The starting design was a nanobody directed at a MaoC-like domain-containing protein from Aneurinibacillus. All structures and outcomes described here were computed, and none was measured.

Target sequence: MQVGTELPPLEKPPITRMQLIKFAGASGDFNPIHTVESVAQEAALGGVIAHGMLIMGFAGQALATWVPRASIKKFGVRFSAITRPGDQITVRGQLTAKEETDEGTFIKIKLQAVDQKGEVKVKGMCEALLPRA

Starting nanobody: QVQLQESGGGLEQPGGSLRLSCATSGVTSIILQLGWYRQAPGKQRELVATFFRGGRIKYADFVEGRFTISRDNAKNTVYLQMNGLRPEDTAVYYCHALLFNPRELEMWQYWGQGTQVTVSS

A model of the two together, with the target as the first chain:
């Protein structure tokens, strides 16, 4: 696996309102903009929106198919567009750095979560340290 | 620069106790979650216990009341008190933080280097 390698994408099914309700419980984020339509409309969001952490979770799921979870040292995302019920997210990634060190193989991955229309919802990066063979 | 440093792991007998510590530094963003995960050989890393923003605590089902998470904000340290240890608790335990920067709209997860807990059979 070399720098520039495109990683296998993770495709998620369309986001449902039930999924957002379950995620509120699992995450502890009960902000009603994610579950109550009237509150989201009053906040001028045009309707309920998905939790940012849910989309970060999709990105984390993709990362776990690319590298061992224990190798991940830090993982960050920047939110660039709102995700809504009905959106279908694909996470795609690319290896952007690889360096052999005394502690193992250090790698960097960039990633994006993109909806069905090609709009980027999340841009992210991961730093991982793979153990020596 | 955010750093998470675990300590307190070791070898114990079944039924024994250990107290893990995680010192945090460099945290300037909002803490959304702060807690503990573990990974046994050949298994996926799994949640043990975490604080959510606002103070709510979640424990994994397998904890079964045996572990208690706590923190000392003055020392920037989160603890995991582990009682009633079992051989299946053998794992590397990782401190984990989920941080949010609302100005940059960025969310970051950080993981410590881990501390080994071994419970003899």
């Amino acid at each position: 696996m070399q720098v520039g390698t495109e990683l296998p994408p993770l495709e998620k099914p369309p986001i449902t309102r039930m999924q957002l309700i379950k995620f509120a419980g699992a995450s502890g984020d009960f902000n009603p903009i994610h579950t109550v339509e009237s509150v989201a409309q009053e906040a001028a969001l045009g309707g309920v929106i998905a939790h940012g952490m849910l989309i970060m979770g999709f990105a984390g799921q993709a990362l776990a198919t690319w590298v061992p979870r224990a190798s991940i040292k830090k993982f960050g995302v920047r939110f660039s567009a709102i995700t809504r019920p009905g959106d279908q997210i694909t996470v795609r990634g690319q290896l952007t750095a690889k360096e052999e060190t005394d502690e193992g193989t250090f790698i960097k991955i960039k990633l994006q979560a993109v909806d069905q229309k090609g709009e980027v919802k999340v841009k992210g990066m991961c730093e991982a340290l793979l153990p020596r063979a | 620069q955010v750093q998470l440093q675990e300590s307190g792991g070791g070898l114990e007998q079944p039924g024994g106790s250990l107290r893990l510590s995680c010192a945090t530094s460099g945290v300037t963003s909002i803490i959304l979650q702060l807690g503990w995960y573990r990974q046994a050989p050949g298994k996926q890393r799994e949640l043990v216990a975490t604080f959510f923003r606002g103070g709510r605590i979640k424990y994994a089902d397998f904890v079964e009341g045996r572990f208690t998470i706590s923190r000392d904000n003055a020392k920037n340290t989160v603890y995991l008190q582990m009682n009633g240890l079992r051989p299946e608790d053998t794992a590397v335990y990782y401190c984990h933080a989920l941080l949010f920067n609302p100005r940059e709209l960025e969310m970051w997860q950080y993981w410590g280097q881990g501390t080994q807990v071994t419970v003899s059979s």

Residues are numbered sequentially along each chain, without an antibody numbering scheme. The binder's CDR3 lay along a target strand, with L105, M107, Q109 and the adjoining framework residue W111 forming backbone hydrogen bonds to target F79, V77, F75 and K73, respectively. Binder L98 and M107 rested against the target's helical M53 and M56, while binder W108 covered target K74, F75, G76 and M125. Binder E104 formed a salt bridge with target R78, and framework R45 hydrogen-bonded to the backbone of target R69.

The first variant, L98F+Q109R+Y110L, weakened the modelled interaction. It changed side chains facing target M53, M56 and K74, but yielded no reliable pose from which to trace the cause. The starting design remained the running best.

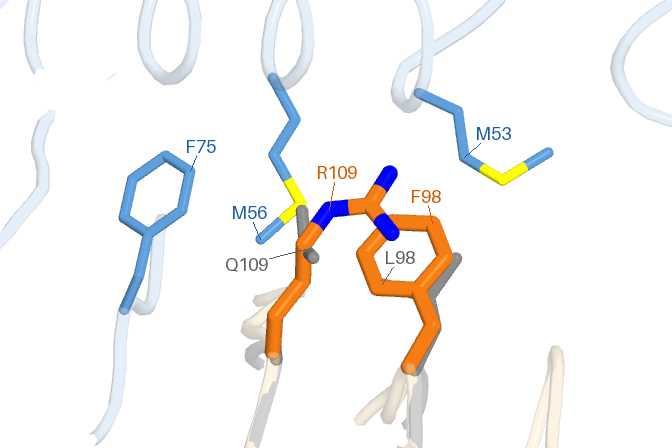
Q109R and L98F overlaid on the earlier pose near target M53, M56 and F75, with old side chains gray, new ones orange and target residues blue. Each close-up shows one of several predicted models, with close polar atoms joined by dashes; the text counts only contacts that most of the models share.

With L105R+E106T+Q109R+Y110L, the modelled interaction got stronger. Binder R105 and R109 retained the backbone bonds to target F79 and F75, which need no particular side chain. The smaller T106 and L110 still lay against target R78 and K74. In the binder framework, Q39 reached target A70 and R45 bonded to the backbone of target I72, perhaps offsetting the loss of the E104 salt bridge and of binder F52's contact with target S27. All four mutations were carried forward.

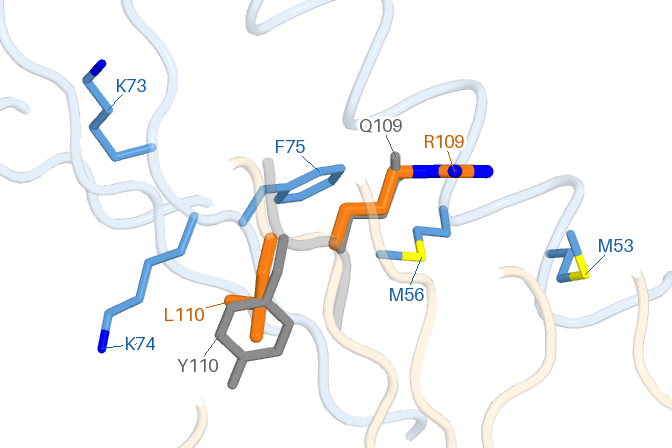
Q109R and Y110L beside target M53, M56 and K73 to F75.

R56K+T106H+L110Q left the modelled interaction far weaker than that of the running best. Binder R56, in CDR2, had only grazed target S27 and G28. Polar glutamine at 110 may have suited the hydrocarbon stem of target K74 less than leucine, but no dependable pose emerged to check this.

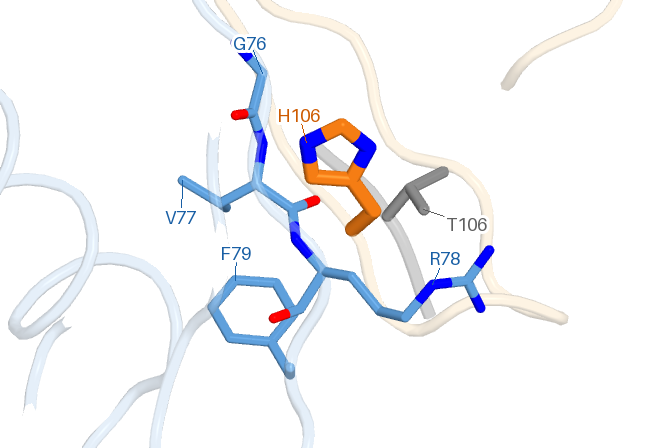
T106H overlaid on the earlier pose beside target G76 to F79.

The modelled interaction also weakened sharply with T106N+M107L+L110I, and the binder could not be placed with confidence. Its flexible M107 had fitted against target M53, M56 and F79, a space that branched leucine might fill less well.

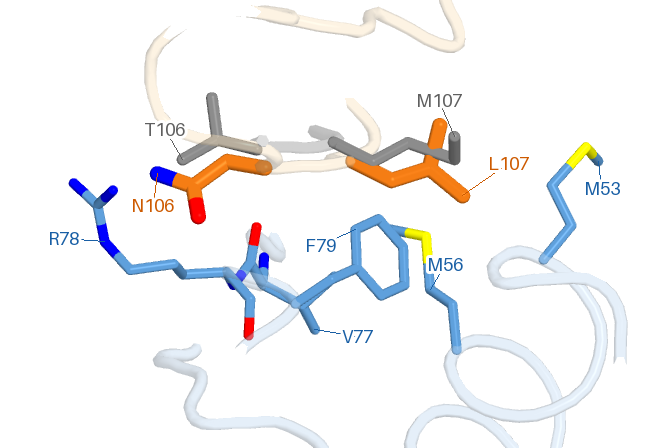
M107L and T106N overlaid on the earlier pose near target M53, M56 and V77 to F79.

L34M+R56I+L98F strengthened the modelled interaction and became the running best. Binder M34 and I56 had no lasting target contact. F98 met target M53 and M56 as leucine had, and aromatic rings generally pair well with methionine, though its contribution was not isolated. Binder R45 gained a bond to the backbone of target A70 and W111 settled against target K73, while Q39 and R109 lost their contacts with target A70 and M56. L98F had also been in the weaker first variant, so its value may depend on the surrounding sequence.

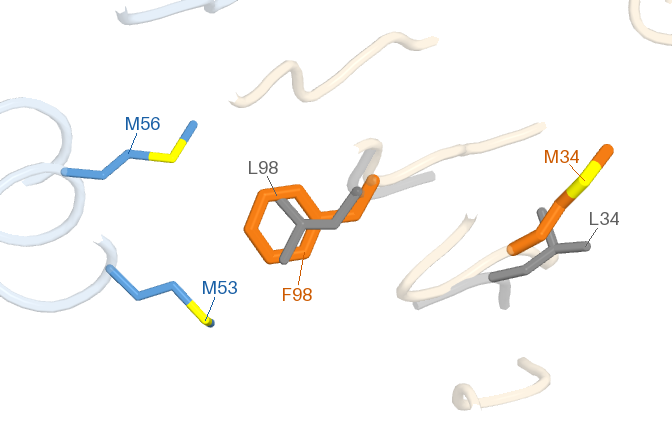
L98F and L34M, shown with target M53 and M56.

E104R+T106P+R109S produced a much weaker modelled interaction, without a credible pose. Arginine at 104 would bring a positive charge near target R78, and proline could distort the binder's paired strand.

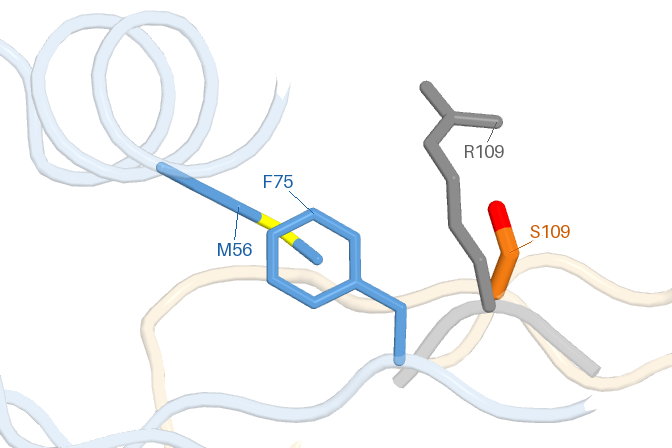
R109S overlaid on the earlier pose near target M56 and F75.

For R105L+R109I+L110E, too, the modelled interaction was far weaker. Binder L105 added packing against target F79, and I109 against target I72, K74 and F75. However, E110 lost touch with target K74 despite their opposite charges, the pose shifted, and binder R45 lost its bonds to the backbone of target R69, A70 and I72. Extra local packing apparently could not make up for these changes.

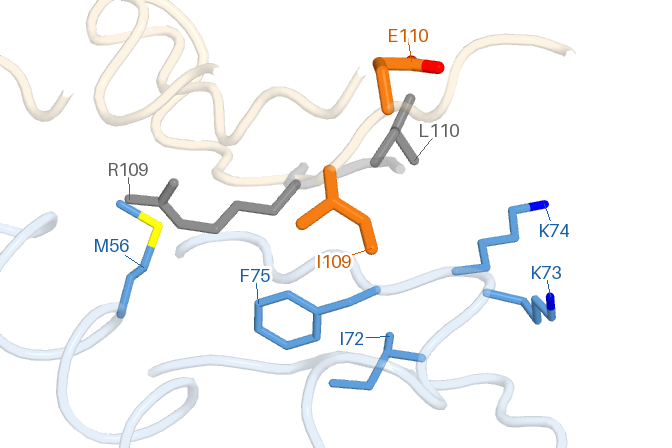
R109I and L110E beside target M56 and I72 to F75.

F98N+R105P+M107I+R109E weakened the modelled interaction greatly and gave no trustworthy pose. Asparagine put a polar group where binder F98 had met the target's methionines, and proline at 105 lacks the backbone NH used in strand pairing. Either could have contributed.

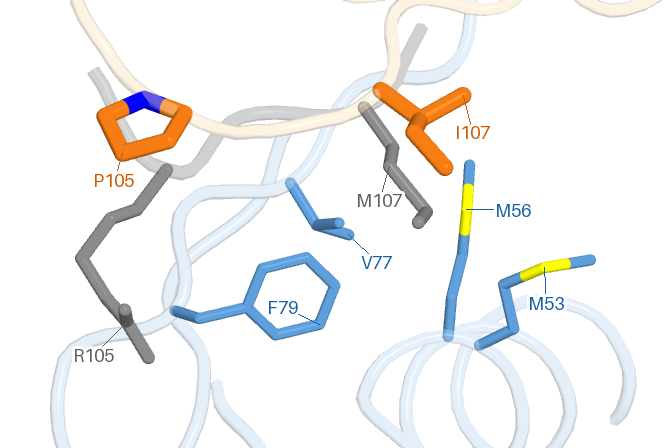
M107I and R105P overlaid on the earlier pose near target M53, M56, V77 and F79.

A large drop in the modelled interaction followed R53N+F98L+R109M+L110Y. Binder position 53 stayed off the target, L98 and Y110 kept their predecessors' partners, and M109 added packing against target M56 and F75. These contacts do not explain the drop, although binder R45 did lose its bonds to target A70 and I72.

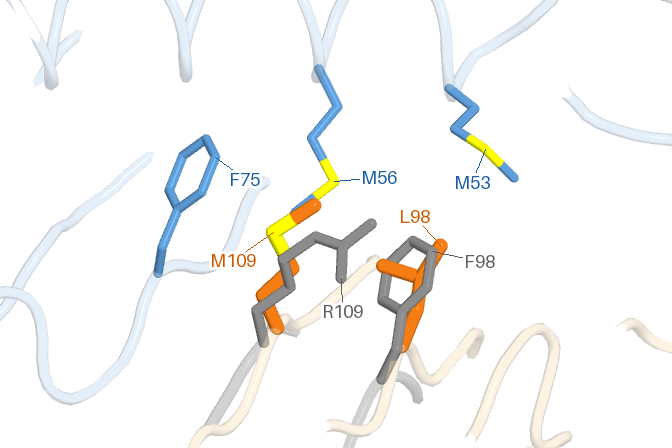
R109M and F98L beside target M53, M56 and F75.

R105Y+T106S+R109N made the modelled interaction much weaker. Serine lacks the methyl group with which binder T106 may have leaned on target R78, but with the pose uncertain, the cause remained open.

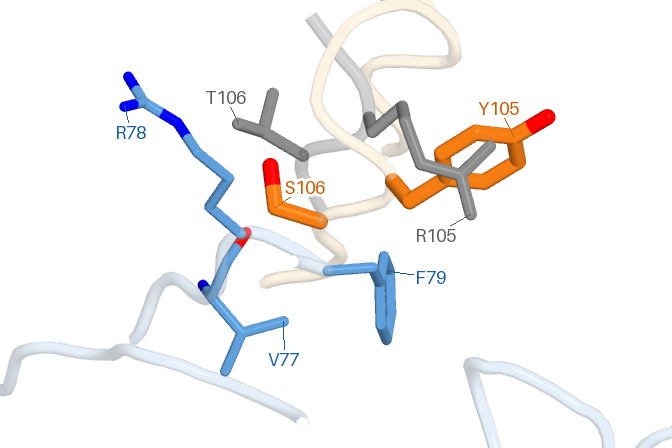
R105Y and T106S overlaid on the earlier pose beside target V77 to F79.

With R105D+T106R+R109K, the modelled interaction again became far weaker, and no convincing pose was found. Arginine at 106 would face target R78, so repulsion is one possible reason.

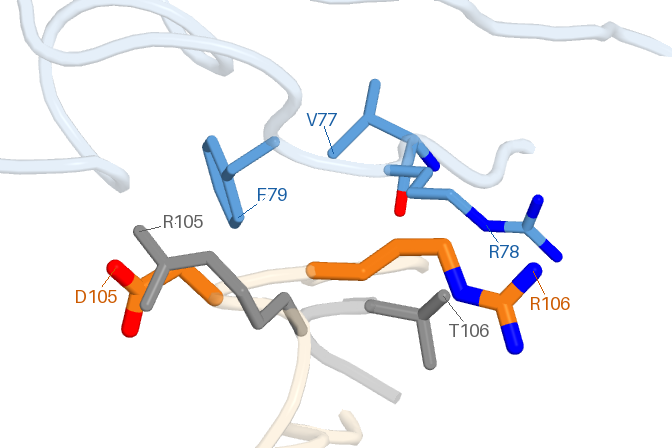
R105D and T106R overlaid on the earlier pose beside target V77 to F79.

R105Q+T106Y+L110I markedly weakened the modelled interaction. Binder Q105 kept the backbone bond to target F79, Y106 spread across target G76, V77 and R78, and the E104 salt bridge returned. Yet binder W108 lost target F75 and G76, I110 left target K74 and only brushed K73, and R45 lost its bond to target A70. The bulky tyrosine may have competed with W108 for the surface over target G76.

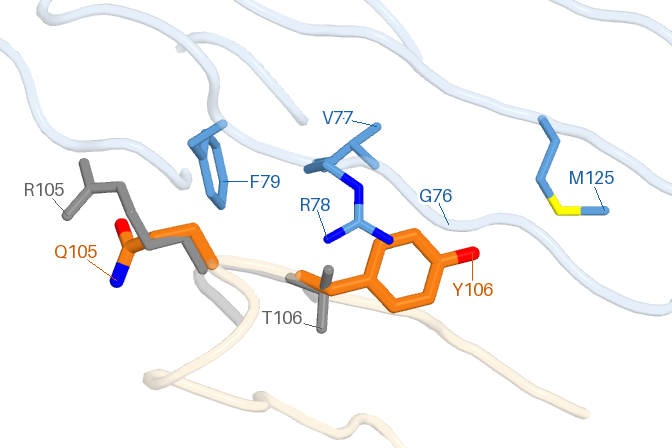
T106Y and R105Q near target G76 to F79 and M125.

F98I+T106N+L110P gave a far weaker modelled interaction and no reliable placement. It removed the ring facing target M53 and M56 and put a proline within the binder's paired strand, both plausible liabilities.

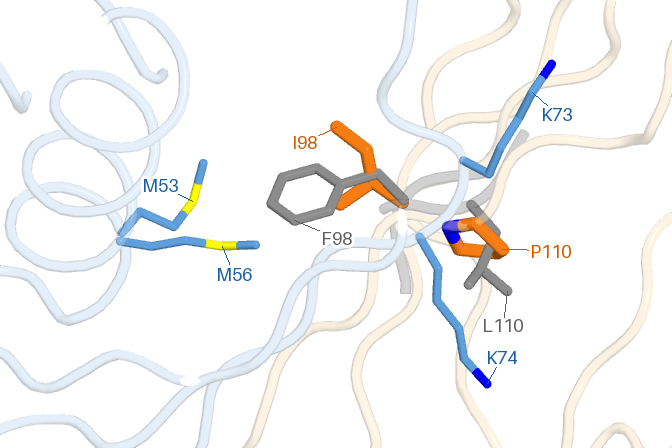
F98I and L110P overlaid on the earlier pose near target M53, M56, K73 and K74.

The modelled interaction grew stronger with S29G+I31T+R53N, which became the running best. None of these CDR1 and CDR2 positions held a steady target contact before or after, so the effect was presumably indirect. Binder V2 gained a backbone hydrogen bond to target K74, and R109 packed against target F75. Meanwhile, binder R45 gave up its bonds to target R69 and I72, and W111 its contact with target I72.

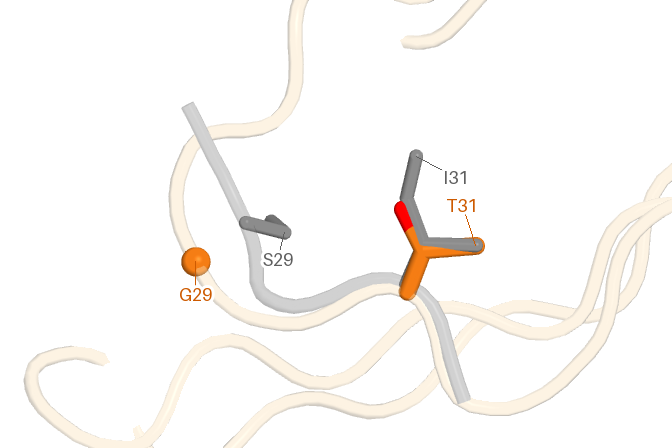
S29G and I31T, with no target residue close enough to be drawn.

F98I+E104I+W108Y left the modelled interaction much weaker and the pose unresolved. Smaller side chains at 98 and 108 may have covered less of the target's methionines and of the strand around target G76.

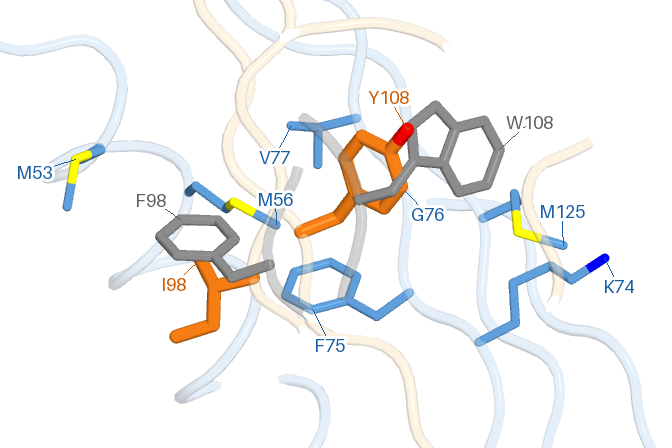
W108Y and F98I overlaid on the earlier pose near target M53, M56, K74 to V77 and M125.

F98L+R105F+M107Y weakened the modelled interaction severely, again without a dependable pose. A rigid tyrosine may not fit where binder M107 had nestled against target M53, M56 and F79.

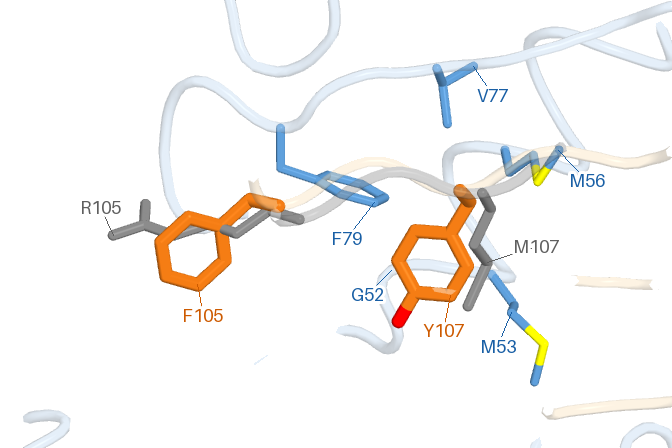
M107Y and R105F overlaid on the earlier pose near target G52, M53, M56, V77 and F79.

The best design overall combined L105R+E106T+Q109R+Y110L, L34M+R56I+L98F and S29G+I31T+R53N. Its modelled interaction was far stronger than that of the starting design, and its interface was predicted with confidence.

Final nanobody: QVQLQESGGGLEQPGGSLRLSCATSGVTGITLQMGWYRQAPGKQRELVATFFNGGIIKYADFVEGRFTISRDNAKNTVYLQMNGLRPEDTAVYYCHAFLFNPRERTMWRLWGQGTQVTVSS

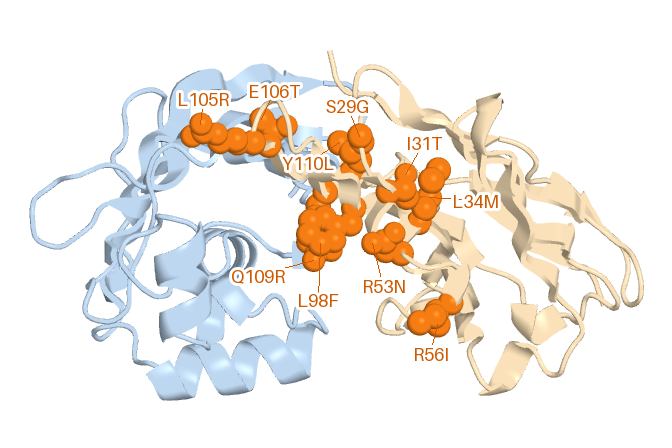
The whole final complex, with the target pale blue, the binder pale orange and side chains that differ from the start as orange spheres.

For this target, the predictions favor a binder strand that pairs through positions 105, 107, 109 and 111 with the backbone of target F79, V77, F75 and K73. They favor aromatic F98 and flexible M107 against target M53 and M56, broad W108 over target K74 to G76 and M125, compact T106 beside target R78, and nonpolar L110 along target K74. Arginine was accommodated at 105 and 109, and framework R45 supported the edge of the site by bonding to the backbone of target A70, despite lying near the like charge of target K73.

Because mutations always came in groups, the cautions apply to combinations. The predictions disfavored variants with proline in the paired strand, positive charge facing target R78, bulk at 106, polar residues at 110, or replacements of M107 or W108. Added contacts alone were no assurance of stronger predicted binding, particularly when existing ones were displaced.